Substitutions in a nanobody designed against a HicA family toxin

The starting design was a 122-residue nanobody that sat against the strands of a type II toxin-antitoxin system HicA family toxin from an unclassified Idiomarina, with CDR3 reaching a neighbouring helix. Nothing was measured: all structures and outcomes here were computed predictions.

Target sequence: MSAKQKKLDKLLERPKTMKFKDVVSVLESVGFKVYGGGNHGKAYHPEYDVVIILADPHPKKDCKKYFINQVVNLLEELGIKEISQ

Starting nanobody sequence: QVQLQESGGGLVQAGGSLRLSCAVSGSISYIASMDWYRQAPGKQRELVASLFSSGYTYYADSVKGRFTITRDNAKNTVYLQMNSLKPEDTAVYYCHALAAFPVGSPIAKTYWGQGTQVTVSS

Folding the sequences together gives this model.
């Protein structure tokens, strides 16, 4: 199992926290294009036509449970279980 | 419920300028950003510019310093001023609205216009 697939599997387990850069990396691995940064980032998926608003958490760079759950709810709704790239 | 209608596209020579307009109709309780995307033949749609409700603007590196996104709230219209146009700017340009509900949700609903063609000849 690839490192990218392992990170996706970890995210889908709905961890209490996860590093922001790791969540972004997972989103890229399933086909999201990431634009901008800081508090005004976006992840856009051209095949599903969905957008995730990305705000880099401070100071610890850890995404919290609410954000992780919302992202995972979307991925599950789309049926995303495997990396695409 | 929300409708977006682009206008102002056309054919222009390299180095020229165009201003795209996006008329917004209908009502949304909260718009997180108004955006312009573009899609060249055989390529995926890409974000060109965003104007966030905070007033923050984002521009793709390929258009920084040449393109400006603005909004006229009285006319409920978003503009993209495109200066120093290059042949690689040739694409269909789409107006896009990003509605976040509830406020602060990271997952947003998207609204698209029909697109307006911009063709830049050398």
């Amino acid at each position: 199992m690839s490192a990218k697939q392992k990170k996706l599997d970890k995210l889908l387990e709905r961890p209490k926290t996860m590093k922001f850069k790791d969540v972004v990396s997972v989103l890229e691995s399933v086909g999201f294009k990431v634009y901008g940064g800081g508090n005004h980032g976006k992840a856009y998926h051209p095949e599903y036509d969905v957008v995730i608003i990305l705000a880099d958490p401070h100071p610890k760079k850890d995404c919290k449970k609410y954000f992780i759950n919302q992202v995972v709810n979307l991925l599950e709704e789309l049926g995303i279980k495997e990396i695409s790239q | 419920q929300v409708q977006l209608q682009e206008s102002g596209g056309g054919l222009v020579q390299a180095g020229g300028s165009l201003r795209l307009s996006c008329a917004v109709s209908g009502s949304i309780s909260y718009i997180a950003s108004m955006d312009w995307y573009r899609q060249a033949p055989g390529k995926q749609r890409e974000l060109v510019a965003s104007l966030f409700s905070s007033g923050y603007t984002y521009y793709a590196d390929s258009v920084k310093g040449r393109f400006t996104i603005t909004r006229d709230n009285a006319k409920n219209t978003v503009y993209l001023q495109m200066n120093s146009l290059k042949p690689e700017d040739t694409a269909v340009y789409y107006c896009h609205a990003l509605a976040a509900f509830p406020v602060g949700s990271p997952i947003a609903k998207t609204y698209w216009g029909q697109g307006t063609q911009v063709t830049v000849s050398s």

Residues were numbered sequentially along each chain, not by an antibody scheme. Target Lys42 formed a salt bridge with binder Asp35 and hydrogen bonds with binder Ser33 and Ser50. In CDR2, Phe52, Ser54 and Tyr56 gathered around target His40, while Tyr58 lay on target Tyr35 and Gly36. In CDR3, Pro106 and Ala108 paired backbone to backbone with target Ile53 and Val51, and Leu98, Ile107 and Thr110 added packing. The framework also took part, through Tyr37, Gln44, Leu47 and Trp112.

Each mutant was built on the baseline, the best design up to that point, and compared with it.

The substitution under evaluation was F52Q, and the result was predicted to be a looser binder than the baseline. Phe52 in CDR2 had rested against target His40 and Lys42. Glutamine stayed against His40 and hydrogen-bonded to its backbone and side chain, but it left Lys42, and binder Ser54 lost its bond to His40. The new hydrogen bonds apparently did not repay what was given up. Phe52 was retained.

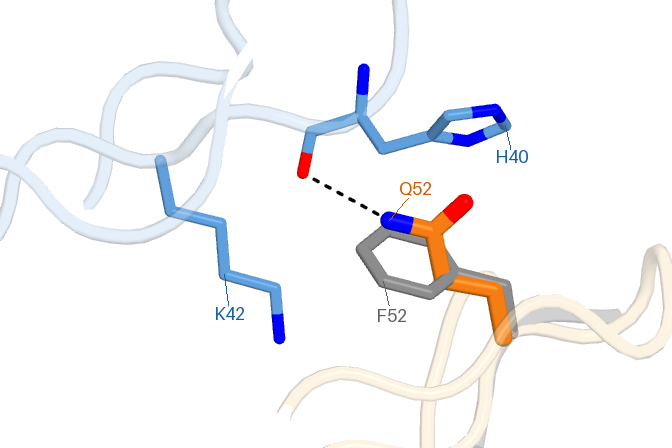
F52Q beside target His40 and Lys42, with the old side chain in gray, the new one in orange and target residues in blue. These views use one predicted model apiece and draw its polar contacts as dashes; the text follows the consensus of the predictions, so the two can differ.

The D35N/Y56I mutant was set against the baseline, and its predicted binding was far inferior. It could not be placed on the target with confidence, so no new contacts could be read. Asparagine removed the charge that CDR1 Asp35 had offered target Lys42, and isoleucine removed the CDR2 ring that had lain on target His40. Either could have contributed, and neither was kept.

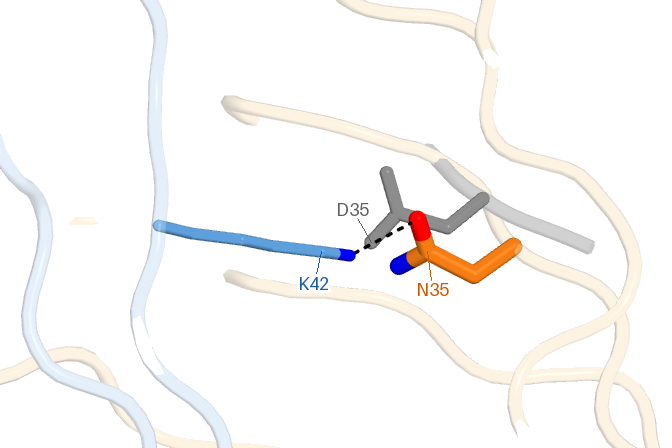
The D35N substitution with target Lys42.

Note on F52N/Y58W: computed binding stayed about where it was. Asn52 only grazed target His40, where phenylalanine had covered His40 and Lys42, and Trp58 kept target Gly36 but left Tyr35. Binder Ser54 lost its bond to His40 and Leu98 came off target Ile53, while Thr110 gained a hydrogen bond to target Asp49. Gains may have offset losses, but the two CDR2 effects could not be separated. The baseline stood.

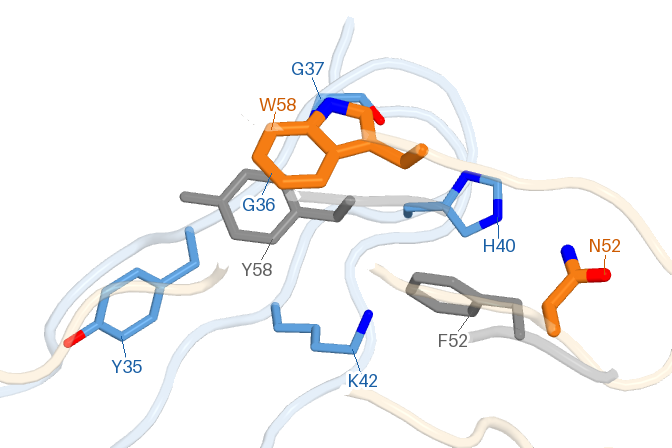
F52N/Y58W with target Tyr35, Gly36, Gly37, His40 and Lys42.

Evaluation turned to A99K, which gave a tighter predicted binder than the baseline. Neither alanine nor lysine at this CDR3 position made a lasting contact with the target, and the only change elsewhere was that binder Leu98 came off target Ile53. The contacts did not explain the gain, though an indirect effect on loop shape was possible. A99K was carried forward.

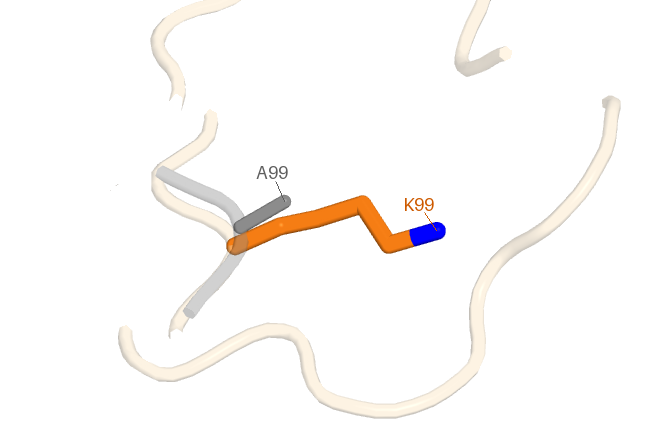
The A99K substitution, with no target residue near enough to be drawn.

When Y56L was compared with the new baseline, its modelled binding was inferior. Leucine lay against target His40, as the CDR2 tyrosine had, so the contacts offered no clear cause. A broad, flat ring may suit the surface around a histidine better than a branched aliphatic chain does. Tyr56 stayed.

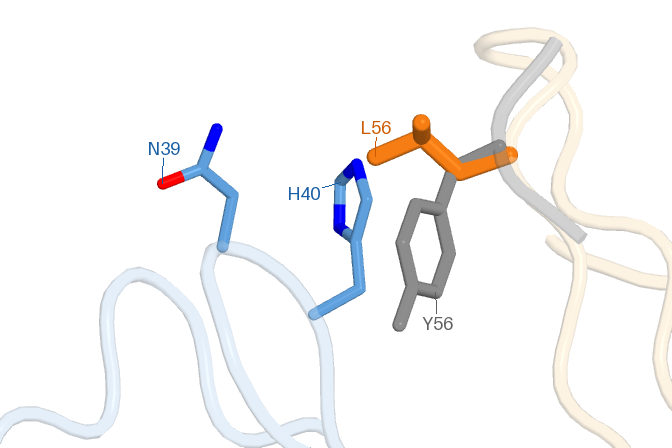
Y56L beside target Asn39 and His40.

Note on A108I: predicted binding went down sharply. Ala108 in CDR3 had paired with the backbone of target Val51 and nestled against Ile53, whereas isoleucine merely brushed Val51. Along the loop, Pro106 lost its backbone bond to Ile53, Ile107 left target Leu74, and Thr110 left Val51. New packing by binder Arg45, His96 and Leu98 did not compensate. The bulkier side chain probably pried the paired backbones apart, and it was dropped.

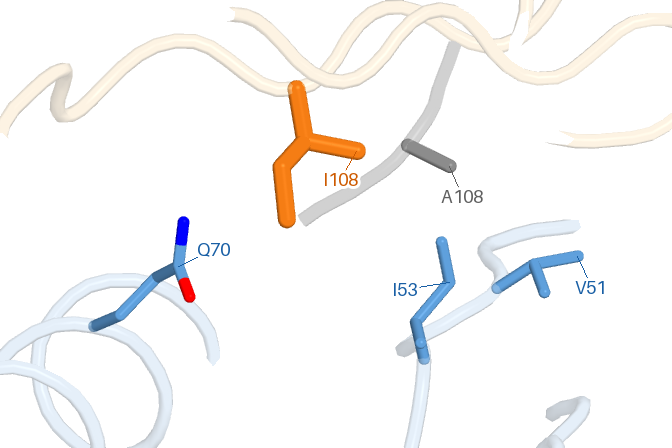
A108I with target Val51, Ile53 and Gln70.

The next substitution evaluated was A108R, and the mutant was expected to bind far more loosely than the baseline. No reliable placement on the target emerged. Alanine had allowed a close approach to target Val51 and Ile53, and a long, charged side chain would fit poorly against that nonpolar patch. Together with the isoleucine result, this suggested a size limit at position 108. Alanine was kept.

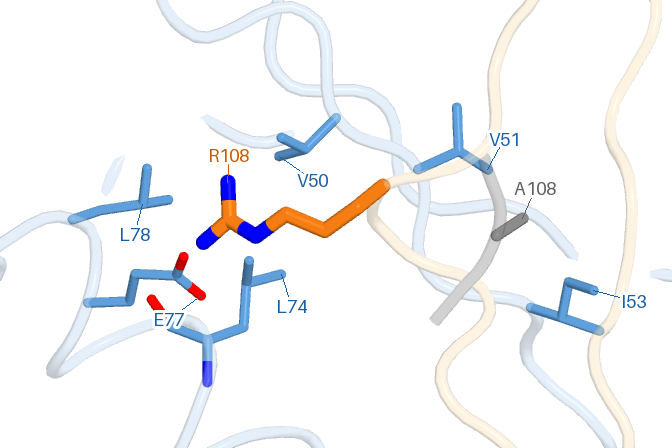
A108R laid onto the earlier design's pose, with target Val50, Val51, Ile53, Leu74, Glu77 and Leu78.

P106V was set against the baseline, and the two were about equal in predicted binding. Valine preserved the CDR3 backbone bond to target Ile53 and the packing against Phe67 and Gln70 on the target helix. It gave up target Tyr66 but added a backbone hydrogen bond to Gln70. The proline ring thus seemed dispensable when the main contacts survived. With no gain, Pro106 remained.

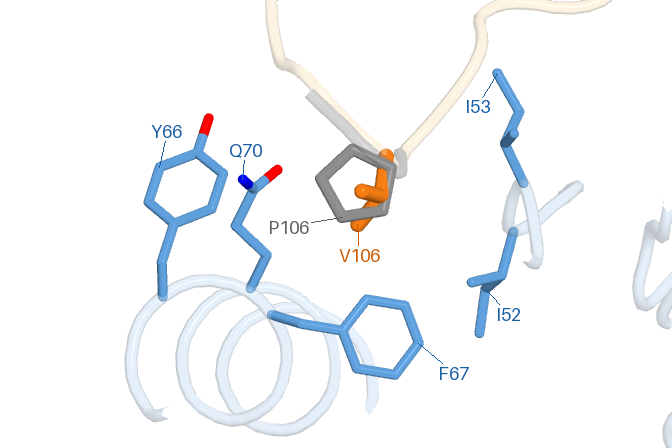
P106V among target Ile52, Ile53, Tyr66, Phe67 and Gln70.

Note on D35W/G104Y: modelled binding fell steeply, and the arrangement of the complex became uncertain. Tryptophan put a large neutral ring where binder Asp35 had paired with target Lys42. Tyrosine replaced a flexible CDR3 glycine that had only skimmed target Tyr66. Loss of the salt bridge was a plausible cause, but strain in CDR3 could not be excluded. Both substitutions were discarded.

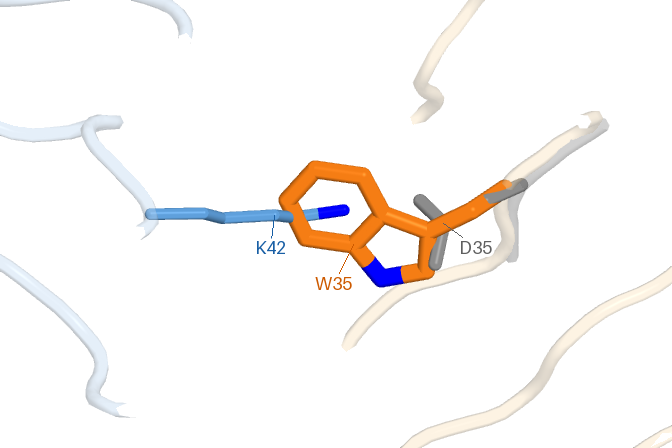
D35W laid onto the earlier design's pose, with target Lys42.

Evaluation of P106Y gave a binder predicted to be about as tight as the baseline. Tyrosine kept proline's backbone bond to target Ile53 and its contacts with Tyr66, Phe67 and Gln70, adding packing on Ile53 and a backbone hydrogen bond to Gln70. Binder Gly104 gained a backbone bond to Tyr66, while framework Gln44 lost its bond to target Lys33. The site appeared to have room for a ring, but the added contacts brought no net benefit, and the baseline was unchanged.

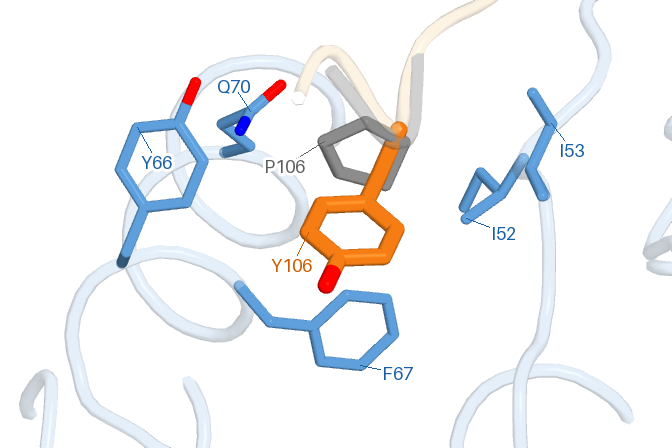
P106Y among target Ile52, Ile53, Tyr66, Phe67 and Gln70.

The D35T mutant was compared with the baseline, and its computed binding was far inferior, with no dependable bound arrangement. Here position 35 had changed alone. Threonine is small and can form hydrogen bonds, but it cannot replace aspartate's salt bridge to target Lys42. All three mutants lacking this carboxylate had fared similarly, suggesting that the charge pair anchored the interface. Asp35 was retained.

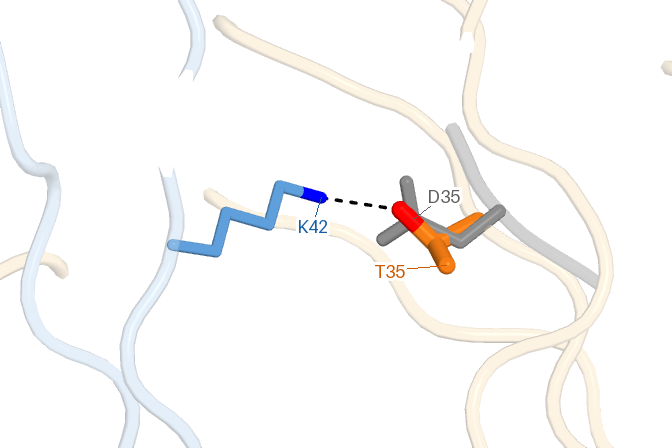
The D35T substitution with target Lys42.

Note on Y58E: predicted binding went down. The CDR2 tyrosine had covered target Tyr35 and Gly36, whereas glutamate reached only Gly36. Binder Leu98 also shifted from target Lys42 to Ile53. In this setting, the lost contact with target Tyr35 was a likely cost, with no new hydrogen bond to offset it. The mutant was set aside.

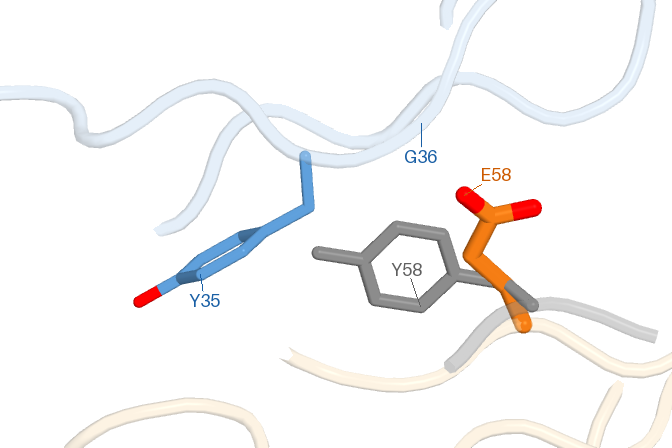
Y58E beside target Tyr35 and Gly36.

The substitution evaluated next was S105D, and the result was a tighter modelled binder than the baseline. Ser105 in CDR3 had made only glancing contact with target Ile53, Tyr66 and Gln70. Aspartate formed a hydrogen bond to Gln70, whose amide is a good donor for a carboxylate. Turning a loose approach into a defined polar contact probably accounted for the gain. S105D joined A99K in the baseline.

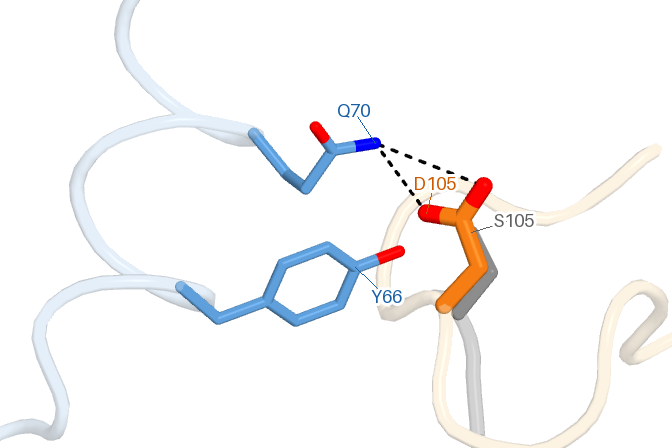
S105D beside target Tyr66 and Gln70.

F52H was set against this baseline, and its predicted binding was essentially indistinguishable. Histidine held the contact with target His40 but not phenylalanine's contact with Lys42. That suggested that packing on Lys42 was not required of position 52, and that another flat ring could serve against His40. The substitution was not adopted.

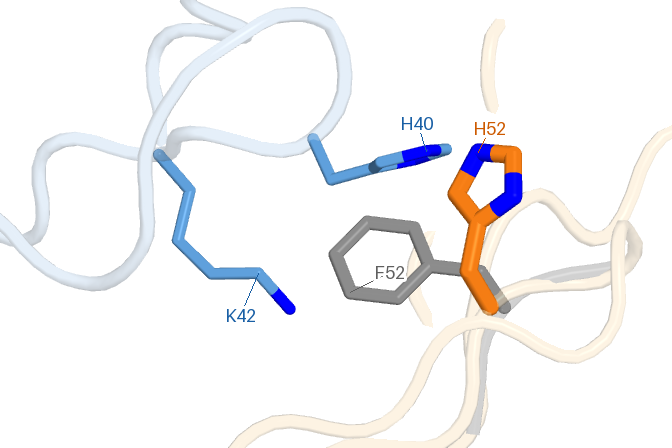
F52H beside target His40 and Lys42.

Note on F52Y/Y58E: computed binding went up. Tyr52 rested on target His40, though no longer on Lys42. This time Glu58 kept the contacts with both target Tyr35 and Gly36, and it added a hydrogen bond to the Gly36 backbone. Binder Tyr56 spread onto target Gly37 and Gly38, and Leu47 reached Lys42, while Ile107 left target Ile52.

Y58E alone had been unfavorable on an earlier baseline, so Tyr52 may have helped CDR2 settle where glutamate was useful. However, F52Y was not tried alone and Asp105 had arrived in between, so the credit could not be assigned. Both substitutions were carried forward.

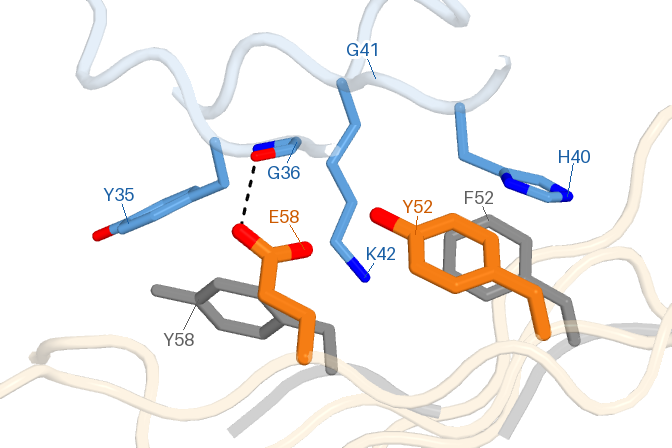
F52Y/Y58E with target Tyr35, Gly36, His40, Gly41 and Lys42.

With Y56R under evaluation, the prediction was a far looser binder than the baseline. Arginine stayed against target His40 and bonded to its backbone, but gave up tyrosine's cover of Gly37 and Gly38. Binder Tyr52 and Ser54 lost their interactions with His40, and Asp105 lost its bond to target Gln70. Glycines expose flat backbone that suits an aromatic ring, and the flexible, charged replacement seemed to unsettle the wider interface. Tyr56 was kept.

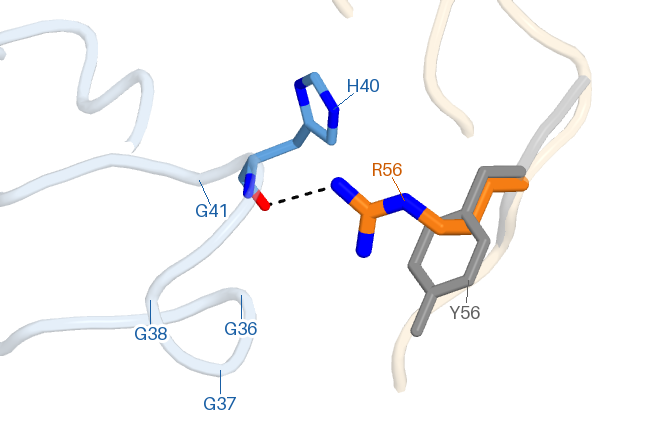
Y56R with target Gly36, Gly37, Gly38, His40 and Gly41.

The G104E/D105S mutant was weighed against the baseline, and its expected binding was far inferior. Returning to serine removed the hydrogen bond to target Gln70, and Glu104, like glycine, hardly met target Tyr66. In CDR2, Tyr56 and Glu58 lost their packing on the target glycines, although Tyr52 gained a bond to the target His40 backbone. Binder Ile107 regained target Ile52. A negative charge one position away apparently could not stand in for Asp105, though losing Gly104 may also have hurt. The baseline stood.

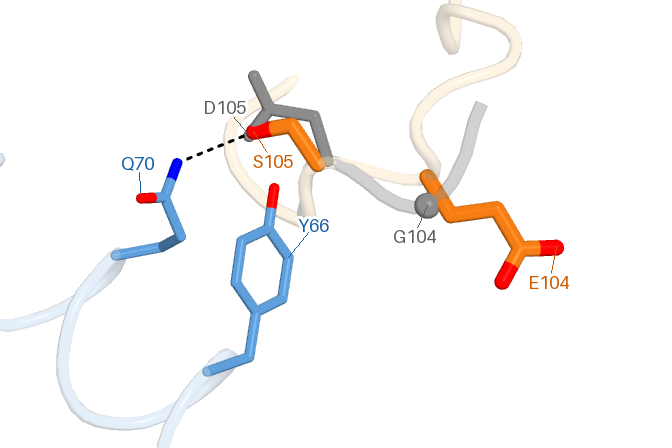
G104E/D105S beside target Tyr66 and Gln70.

Note on P106L: predicted binding dropped by a wide margin. Leucine kept the backbone bond to target Ile53 and the contact with Phe67, but left Gln70. Binder Ile107 regained target Ile52, while Leu47 came off target Lys42 and Tyr56 off Gly37 and Gly38. Valine and tyrosine, both tolerated on an earlier baseline, had kept Gln70. That lost contact or a shift of the whole nanobody was therefore a likelier cause than size. Pro106 stayed.

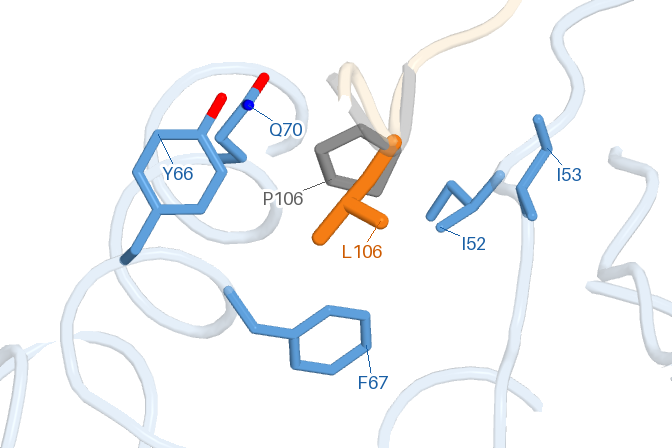
P106L among target Ile52, Ile53, Tyr66, Phe67 and Gln70.

The pair evaluated was P102S/G104S, and the mutant was modelled as a far looser binder than the baseline. Position 102 had no persistent target contact before or after. Ser104 settled against target Tyr66, which glycine had scarcely reached, and binder Ile107 regained target Ile52, so the contacts did not explain the loss. Proline restricts the backbone and glycine permits unusual turns, so either may have supported the shape of CDR3. Neither substitution was kept.

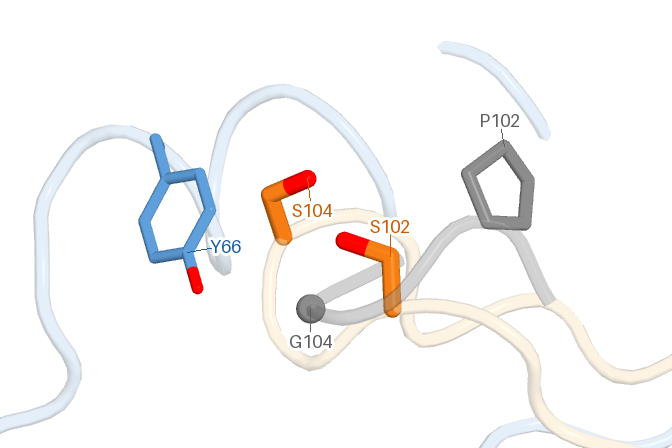
P102S/G104S with target Tyr66.

The best design overall carried F52Y/Y58E/A99K/S105D. Its interface was modelled with confidence, and it was predicted to bind far better than the starting nanobody.

Final nanobody sequence: QVQLQESGGGLVQAGGSLRLSCAVSGSISYIASMDWYRQAPGKQRELVASLYSSGYTEYADSVKGRFTITRDNAKNTVYLQMNSLKPEDTAVYYCHALKAFPVGDPIAKTYWGQGTQVTVSS

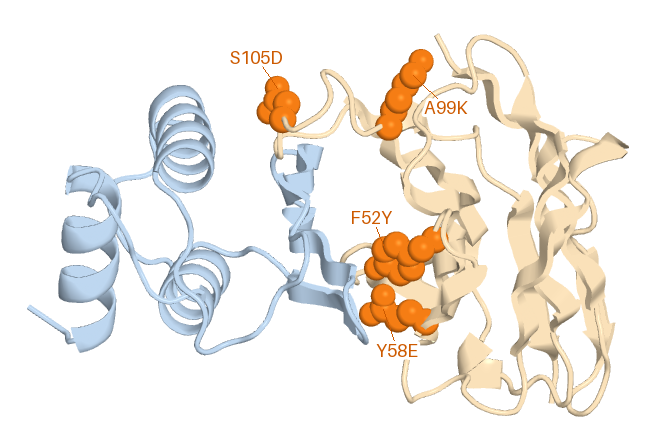
The whole final complex, with the target in pale blue, the binder in pale orange and the side chains that differ from the start as orange spheres.

Against this target, the predictions favored a carboxylate facing Lys42, supplied by binder Asp35 and accompanied by the hydroxyls of Ser33 and Ser50. Around target His40 and the glycines before it, they favored aromatic rings at binder positions 52 and 56. Glutamate at 58 was favored only in the mutant that also carried Tyr52 and Asp105, where it touched target Tyr35 and bonded to the Gly36 backbone. Framework Tyr37, Leu47 and Trp112 supplied packing against target Tyr35 and Tyr44, but were never varied.

In CDR3, the predictions favored intact backbone pairing with target Val51 and Ile53, a side chain as small as alanine at 108, aspartate at 105 to bond with target Gln70, and a residue at 106 that stayed against both Phe67 and Gln70. Lysine at 99 helped without an evident contact. They disfavored neutral replacements for Asp35, bulk at 108, glutamine at 52, leucine or arginine at 56, and leucine at 106. Every mutant that replaced Pro102 or Gly104 also fared far worse, although neither was changed alone. Added contacts often brought no predicted gain, and the favored designs were ones that kept the salt bridge, the aromatic packing and the backbone pairing together.